# Design review: a minibinder for a Flavobacterium phospholipase D-like protein

Target sequence: MAEFLNTRETSKEIKNILTEAKEFVVFVSPYIHINQKLKEDIFCKKGINITLVFGKKNMKEEELNFLKVCKNVSILFHKDLHAKIYMNEKNCIISSMNLYEYSEINNIEASVIVDKNEKAYKDISKQIDKLLEKSEIIQFSEEIKKFTKNIGYCIRTGVKIDFNPKRPFCYEAYQSWAIFENENYKEKFCHYSGEPSNGKTSFSNPILKKYL

Starting binder: MSYNFLIIVILLRKEAKKQGYPEFILYLKRLLRESDSERDRRMLREFIKLFEEELRERRRRRR

Modelled complex:
Amino acid sequence: MAEFLNTRETSKEIKNILTEAKEFVVFVSPYIHINQKLKEDIFCKKGINITLVFGKKNMKEEELNFLKVCKNVSILFHKDLHAKIYMNEKNCIISSMNLYEYSEINNIEASVIVDKNEKAYKDISKQIDKLLEKSEIIQFSEEIKKFTKNIGYCIRTGVKIDFNPKRPFCYEAYQSWAIFENENYKEKFCHYSGEPSNGKTSFSNPILKKYL
Amino acid sequence: MSYNFLIIVILLRKEAKKQGYPEFILYLKRLLRESDSERDRRMLREFIKLFEEELRERRRRRR
């Protein structure tokens, strides 16, 4: 359902967004400070996908380093962000309260919480989608990062290297190839798959045709 | 499809745009061939399907 939250209820429910999450958390807050209580609560939720979006460069280097150690946290930035939205798979909160304030209440706050069945939850989710699309990636979580690392194979030796069709050799093989600079010299492996190429790959054609 | 999956797709789309859609799709197909995790394989099949559809749409818009 949809409910109004006073200051104390806002603090409690923002904390619950994180502590009760079982799938994901999205925290949108212009000002993020990683205080001790927030560190503890994030540290306890290593099994879920956490996405932080911030809008002011107010975090200290120590705070960013803590977040980098957290394998389950993605961090995004958008300079025009002014909204405060806290969401998990069951509930979403639109709030006046900054994320870090749930453990250190200093102000009079107000919020609305809506469950996932409400139209407002779905509408806010669509706005979060647009925000994520517009925001700069500061850090991928390790789960997401594994899908972003692009690995290729040396066309001469078959060893794993960075995927780069413009330079499809490991260091040692490149040194040998560079002596002759024959772009059509027949090589032994496919840069894309690592399988034997039977002489059908070269510097100029490093990927087997069946993959093109 | 869960909202958690959609978040991941949105973030991966940034990589697809950065690397080039054909190159990124090719990479995902290799990961699918090499993966022994059924969870990852299921996710990869969906990523590939979505990005191939997006690539076709981008090509139509170029005329």

The target was a phospholipase D-like domain-containing protein from Flavobacterium, possibly a single domain of it, and the binder was a 63-residue chain with three helices. Helix 1 lay across target strand residues F24, L76 and I137 and the helical stretch from S125 to E133. Helix 2 met the target around K149, N150 and Y192, while helix 3 faced its E143 and K146. All three helices reached target F147.

The structures and outcomes described here were all computed, and none was confirmed by experiment. Mutations always refer to the binder, and each trial was made on the running best, initially the starting design.

## 1. F47->V

F47->V, in helix 3, was predicted to impair binding. The phenylalanine had rested against target F147, whereas valine made no lasting contact with the target. Binder I7 also lost touch with target F24. A short, branched side chain probably could not span the distance that the aromatic ring had covered, and F47 was retained.

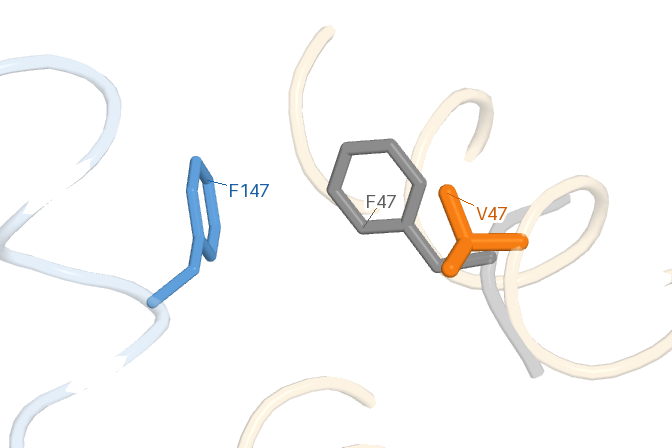
F47->V is shown near target F147, with the old side chain in gray, the new one in orange and the target in blue. Only one of the repeated predictions is pictured each time, with dashes for its possible hydrogen bonds; the discussion ignores those that don't recur across predictions.

## 2. I7->V/K29->W

Combining I7->V in helix 1 with K29->W in helix 2 gave a poorer predicted binder. I7 had contacted target F24 and L132, but the smaller valine reached only L132. K29 had merely grazed target Y192, and tryptophan found no stable partner. Thinner hydrophobic packing under helix 1 was a plausible cause, although the two effects could not be separated. The pair was discarded.

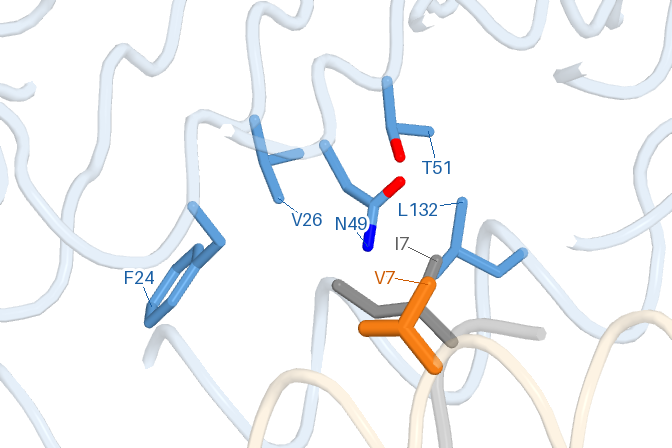
I7->V is shown among target F24, V26, N49, T51 and L132.

## 3. L44->M

L44->M, in helix 3, was predicted to be tolerated. Methionine lay against target F147 just as leucine had, suggesting that either medium-sized hydrophobic side chain could cover this part of the ring. With no clear gain, the running best kept L44.

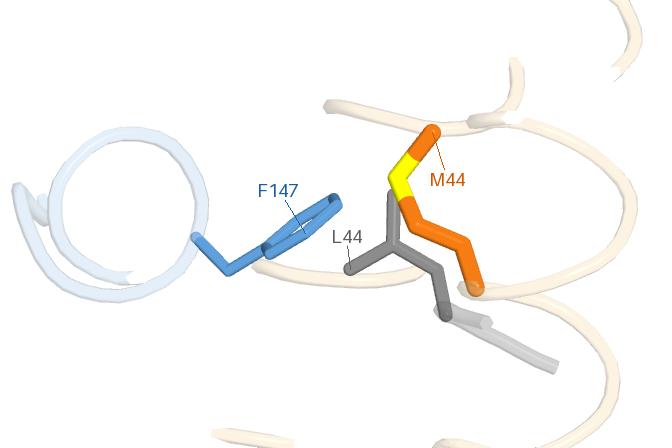
L44->M is shown beside target F147.

## 4. L26->M

The helix 2 mutation L26->M left predicted binding about the same. Leucine had touched target Y192 and Y211. Methionine lost Y211 but preserved the packing and backbone hydrogen bond with Y192, so the Y211 contact appeared dispensable. The mutation was not carried forward.

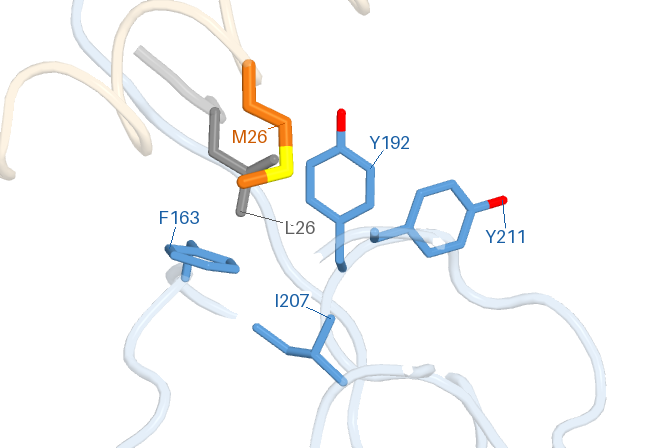
L26->M is shown with target F163, Y192, I207 and Y211.

## 5. Y3->M

Y3->M, near the start of helix 1, was predicted to be neutral. Tyrosine had nestled among target F24, M87, S125 and D129, hydrogen bonding to D129 and the S125 backbone. Methionine kept only the packing against F24 and S125. The tyrosine's hydrogen bonds may have added little, as often happens where water can compete for the same groups. Y3 stayed in place.

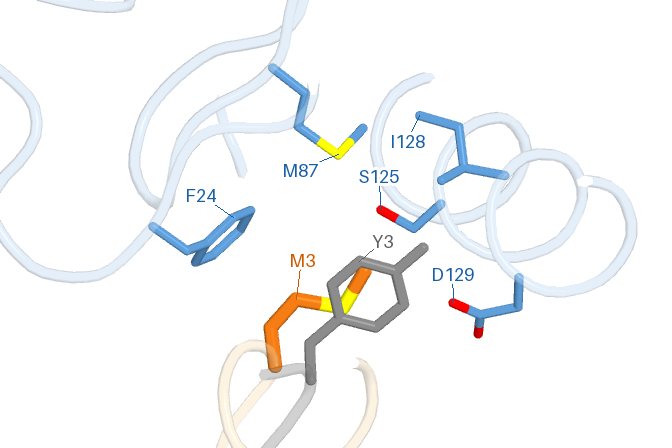
Y3->M is shown among target F24, M87, S125, I128 and D129.

## 6. E15->L

With E15->L in helix 1, predicted binding hardly changed. Both side chains leaned against target F140 and T148. Glutamate was probably contributing through the carbon portion of its side chain, which leucine could replace without supplying a charge. The starting design remained the running best.

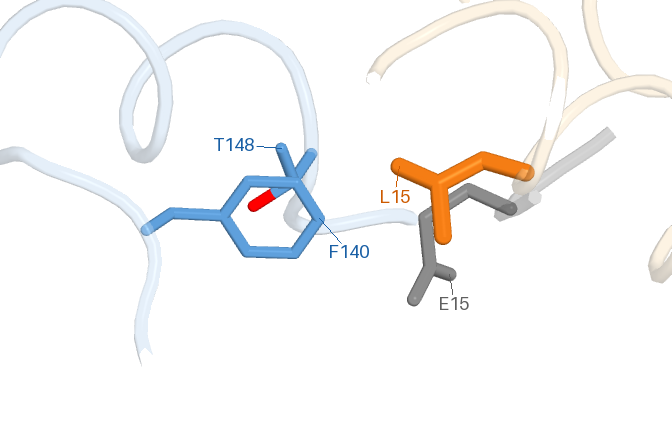
E15->L is shown next to target F140 and T148.

## 7. L6->R

L6->R, in helix 1, was predicted to boost binding. Leucine had made no consistent contact with the target, while arginine formed a salt bridge with target D129 and a hydrogen bond to target S125. Its length and positive charge apparently let an unused position reach the polar face of this target helix. Although binder L26 lost its backbone hydrogen bond to target Y192, this design became the running best.

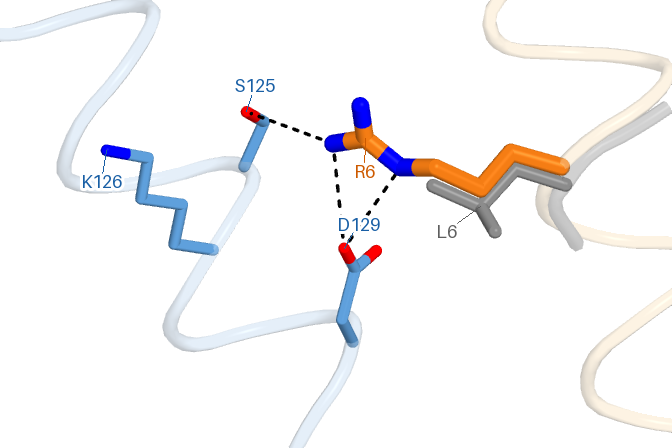
L6->R is shown alongside target S125, K126 and D129.

## 8. I7->Y/L26->S

Together, I7->Y in helix 1 and L26->S in helix 2 were predicted to diminish binding. Tyrosine retained target F24 and L132 and also reached V26 and I128. However, binder Y3 lost its hydrogen bonds to target S125 and D129, and binder N4 lost its bond to target N49. Serine gave up the contact with target L212 that L26 made in the running best.

The bulky ring may have displaced the start of helix 1, but serine could also have been responsible. Neither mutation was kept.

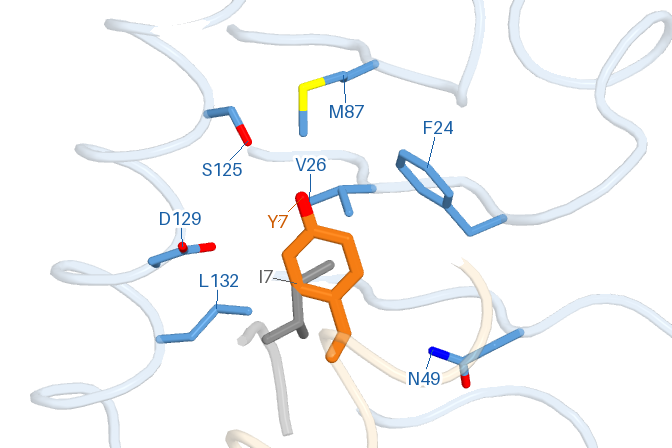
I7->Y is shown with target F24, V26, N49, M87, S125, D129 and L132.

## 9. M43->L

M43->L, in helix 3, gave neither a better nor a poorer predicted binder. Leucine took over methionine's contact with target F147, a conservative exchange of nonpolar side chains. Binder R30 gained a hydrogen bond to target Y192, while binder D40 came near the similarly charged target E143. The running best was unchanged.

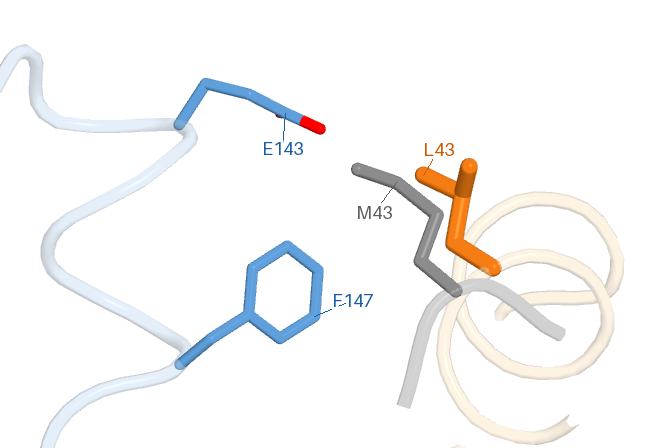
M43->L is shown near target E143 and F147.

## 10. N4->E/Y27->F

The pairing of N4->E in helix 1 and Y27->F in helix 2 was predicted to be tolerated. Glutamate preserved N4's contact with target F24 and hydrogen bond to target N49, though it brought negative charge near target E143. Phenylalanine still lay along target F147 through N150 but could not form tyrosine's hydrogen bond to the target K149 backbone. That hydroxyl therefore seemed unnecessary, at least in this combination. The pair was not adopted.

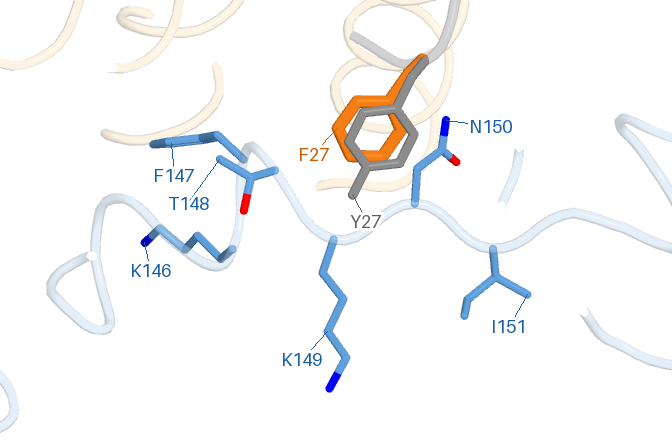
Y27->F is shown against the target stretch from K146 to I151.

## 11. E23->A

E23->A, in helix 2, made little difference to predicted binding. The binder's glutamate had touched target P165, and alanine made no sustained contact. Binder L26 meanwhile picked up target Y211. The P165 contact was presumably minor or easily offset, and the running best kept its glutamate.

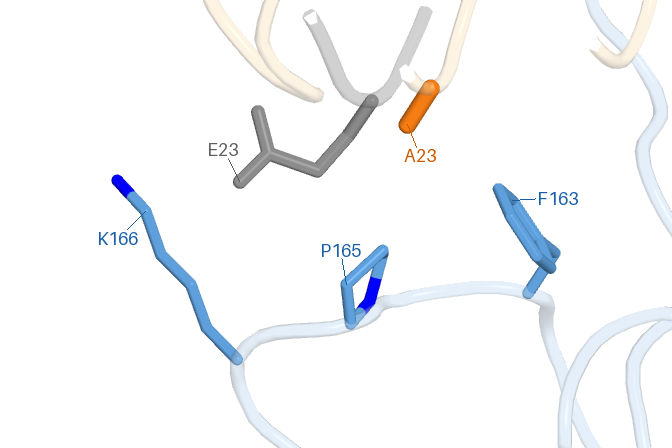
E23->A is shown near target F163, P165 and K166.

## 12. I10->N/L31->I

I10->N in helix 1, made with L31->I in helix 2, was predicted to be damaging. I10 had rested on target D129, L132 and E133. Asparagine added a hydrogen bond to D129 but lost E133, and neighboring binder I7 slipped off target L132. Position 31 still contacted target F147.

A polar amide may have covered this patch less well than isoleucine, and asparagine is also less favorable in a helix. The altered branching at position 31 could have contributed too. Both mutations were dropped.

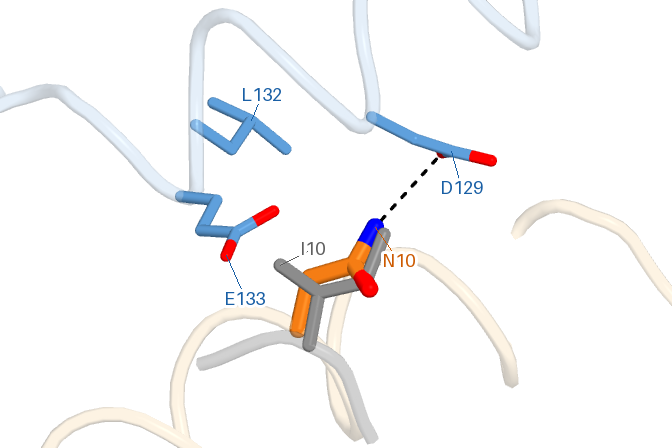
I10->N is shown beside target D129, L132 and E133.

## 13. K29->F

K29->F, in helix 2, produced a poorer predicted binder. Neither lysine nor phenylalanine consistently touched the target. Elsewhere, binder E23 gained target F163 and binder M43 lost target F147, but these shifts did not clearly explain the result. Lysine was retained.

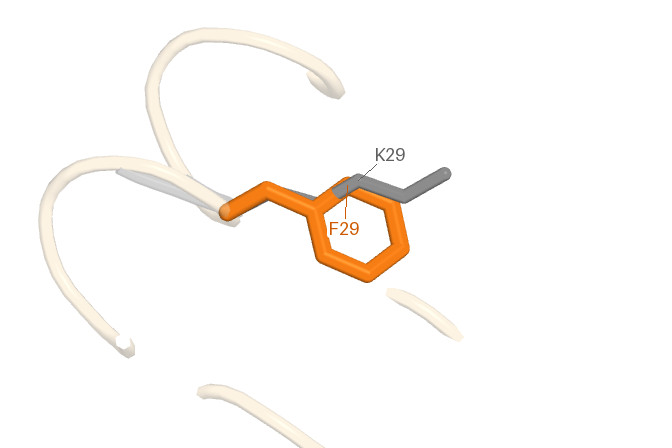
K29->F is shown with the old binder laid onto the new pose and no target residue close enough to draw.

## 14. Y3->M

Y3->M, now in a binder carrying R6, was predicted to be neutral. Methionine contacted target F24, M87, S125 and I128, giving up tyrosine's hydrogen bonds to S125 and D129. As in trial 5, nonpolar packing seemed sufficient at this end of helix 1. The running best kept Y3.

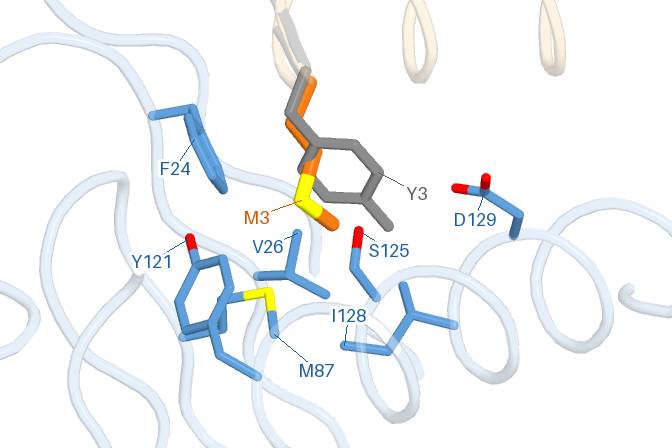
Y3->M is shown with target F24, V26, M87, Y121, S125, I128 and D129.

## 15. R59->E

R59->E, toward the end of helix 3, left predicted binding essentially unchanged. Neither side chain engaged the target, so the charge reversal probably occurred too far from the interface to matter. It was not carried forward.

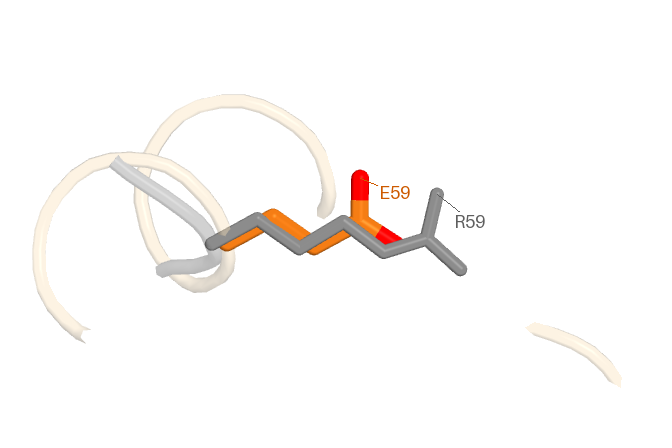
R59->E is shown with no target residue near enough to draw.

## 16. L11->Y/Q19->L

L11->Y/Q19->L, both in helix 1, was predicted to impair binding severely. L11 had sat against target L76 and I144. Tyrosine extended to target S74, I137 and F140 as well and hydrogen bonded to target T51. Q19 had only brushed target T148, whereas leucine met target F163 and N164.

Despite these additions, binder Y3 lost target S125 and binder N4 lost target F24. Accommodating the larger ring may have shifted the whole helix, although neither mutation was tried alone. The pair was rejected.

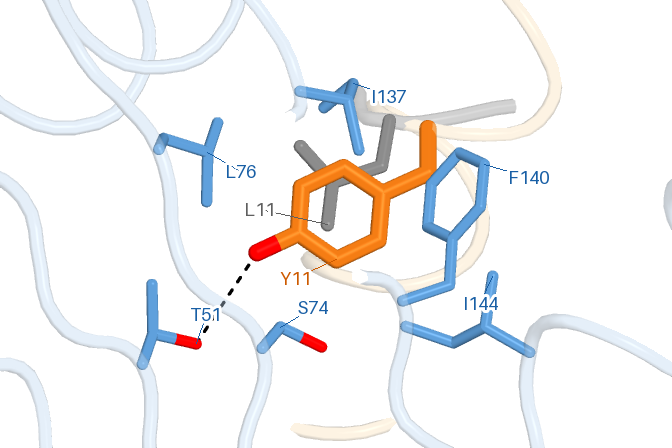
L11->Y is shown among target T51, S74, L76, I137, F140 and I144.

## 17. L28->F

L28->F, in helix 2, was predicted to be tolerated. Leucine and phenylalanine each only skimmed target F147, suggesting that the position was poorly placed to turn extra bulk into useful packing. L28 remained in the running best.

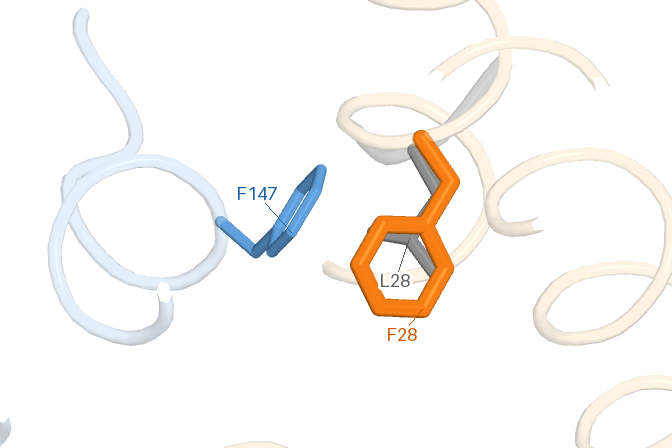
L28->F is shown near target F147.

## 18. Y27->N/M43->L

Y27->N in helix 2, together with M43->L in helix 3, was predicted to improve binding. Tyrosine had stretched along target F147 through N150 and bonded to the K149 backbone. Asparagine instead hydrogen bonded to target N150 and rested against target F163, while L43 maintained the contact with target F147. Binder L12 also gained target I144, binder E23 reached target F163, and binder Q19 bonded to the target T148 backbone.

Because M43->L alone had been neutral on the same running best in trial 9, the gain pointed to Y27->N, possibly helped by L43. The smaller polar side chain may have let the binder settle more closely against the target loops. Both mutations were kept.

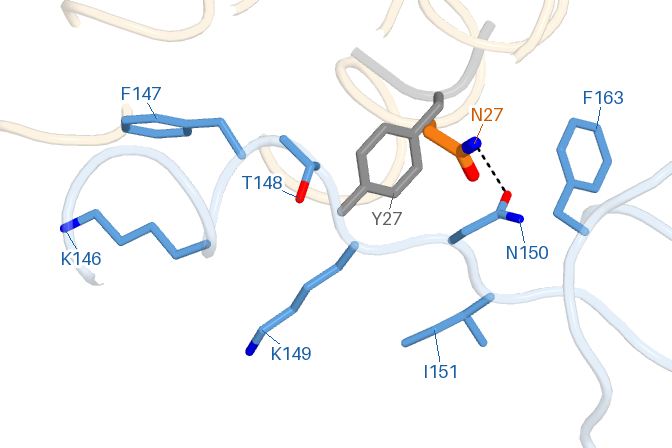
Y27->N is shown with target K146 through I151 and F163.

## The overall best design

The overall best carried L6->R/Y27->N/M43->L. It was a far better predicted binder than the starting design, and its interface was modelled with confidence.

Final binder: MSYNFRIIVILLRKEAKKQGYPEFILNLKRLLRESDSERDRRLLREFIKLFEEELRERRRRRR

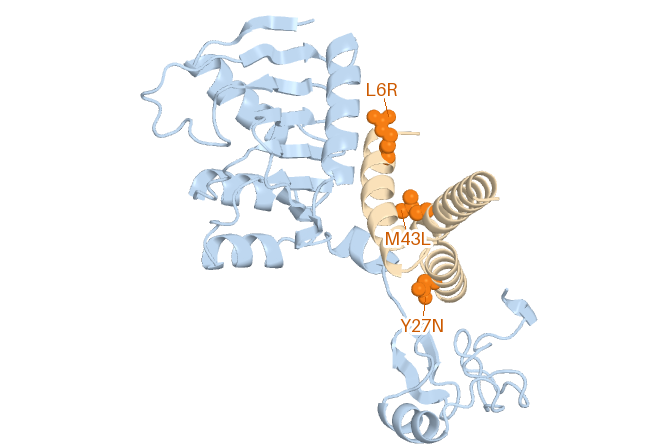
The final complex is shown with the target in pale blue, the binder in pale orange and the side chains of L6->R/Y27->N/M43->L as orange spheres.

## What this target wants from a binder

Along helix 1, the predictions favored medium-sized aliphatic side chains: I7 against target F24 and L132, I10 over target L132 and its acidic neighbors, and L11 against target L76. Beside them, arginine at binder position 6 was predicted to be advantageous, reaching target S125 and D129. Binder K14 bonded to the target backbone nearby but was never varied.

Around target F147, the favored design placed a hydrophobic cluster of binder L12, L31, L43, L44 and F47. Leucine or methionine served at 43 and 44, while 47 did better with phenylalanine than valine. At binder position 27, a small amide facing target N150 and F163 was preferred, at least alongside L43. Binder L26, R30 and R33 covered target Y192, though neither arginine was tested. Binder positions 3, 15, 23, 28 and 59 tolerated the replacements tried.

The predictions argued against shortening binder F47 or making binder K29 aromatic. Paired mutations added less certain warnings against tyrosine at binder position 7 or 11, valine at 7 and asparagine at 10. Overall, they favored a snug hydrophobic fit bordered by well-matched polar groups, and extra bulk brought no predicted benefit even where it touched more of the target.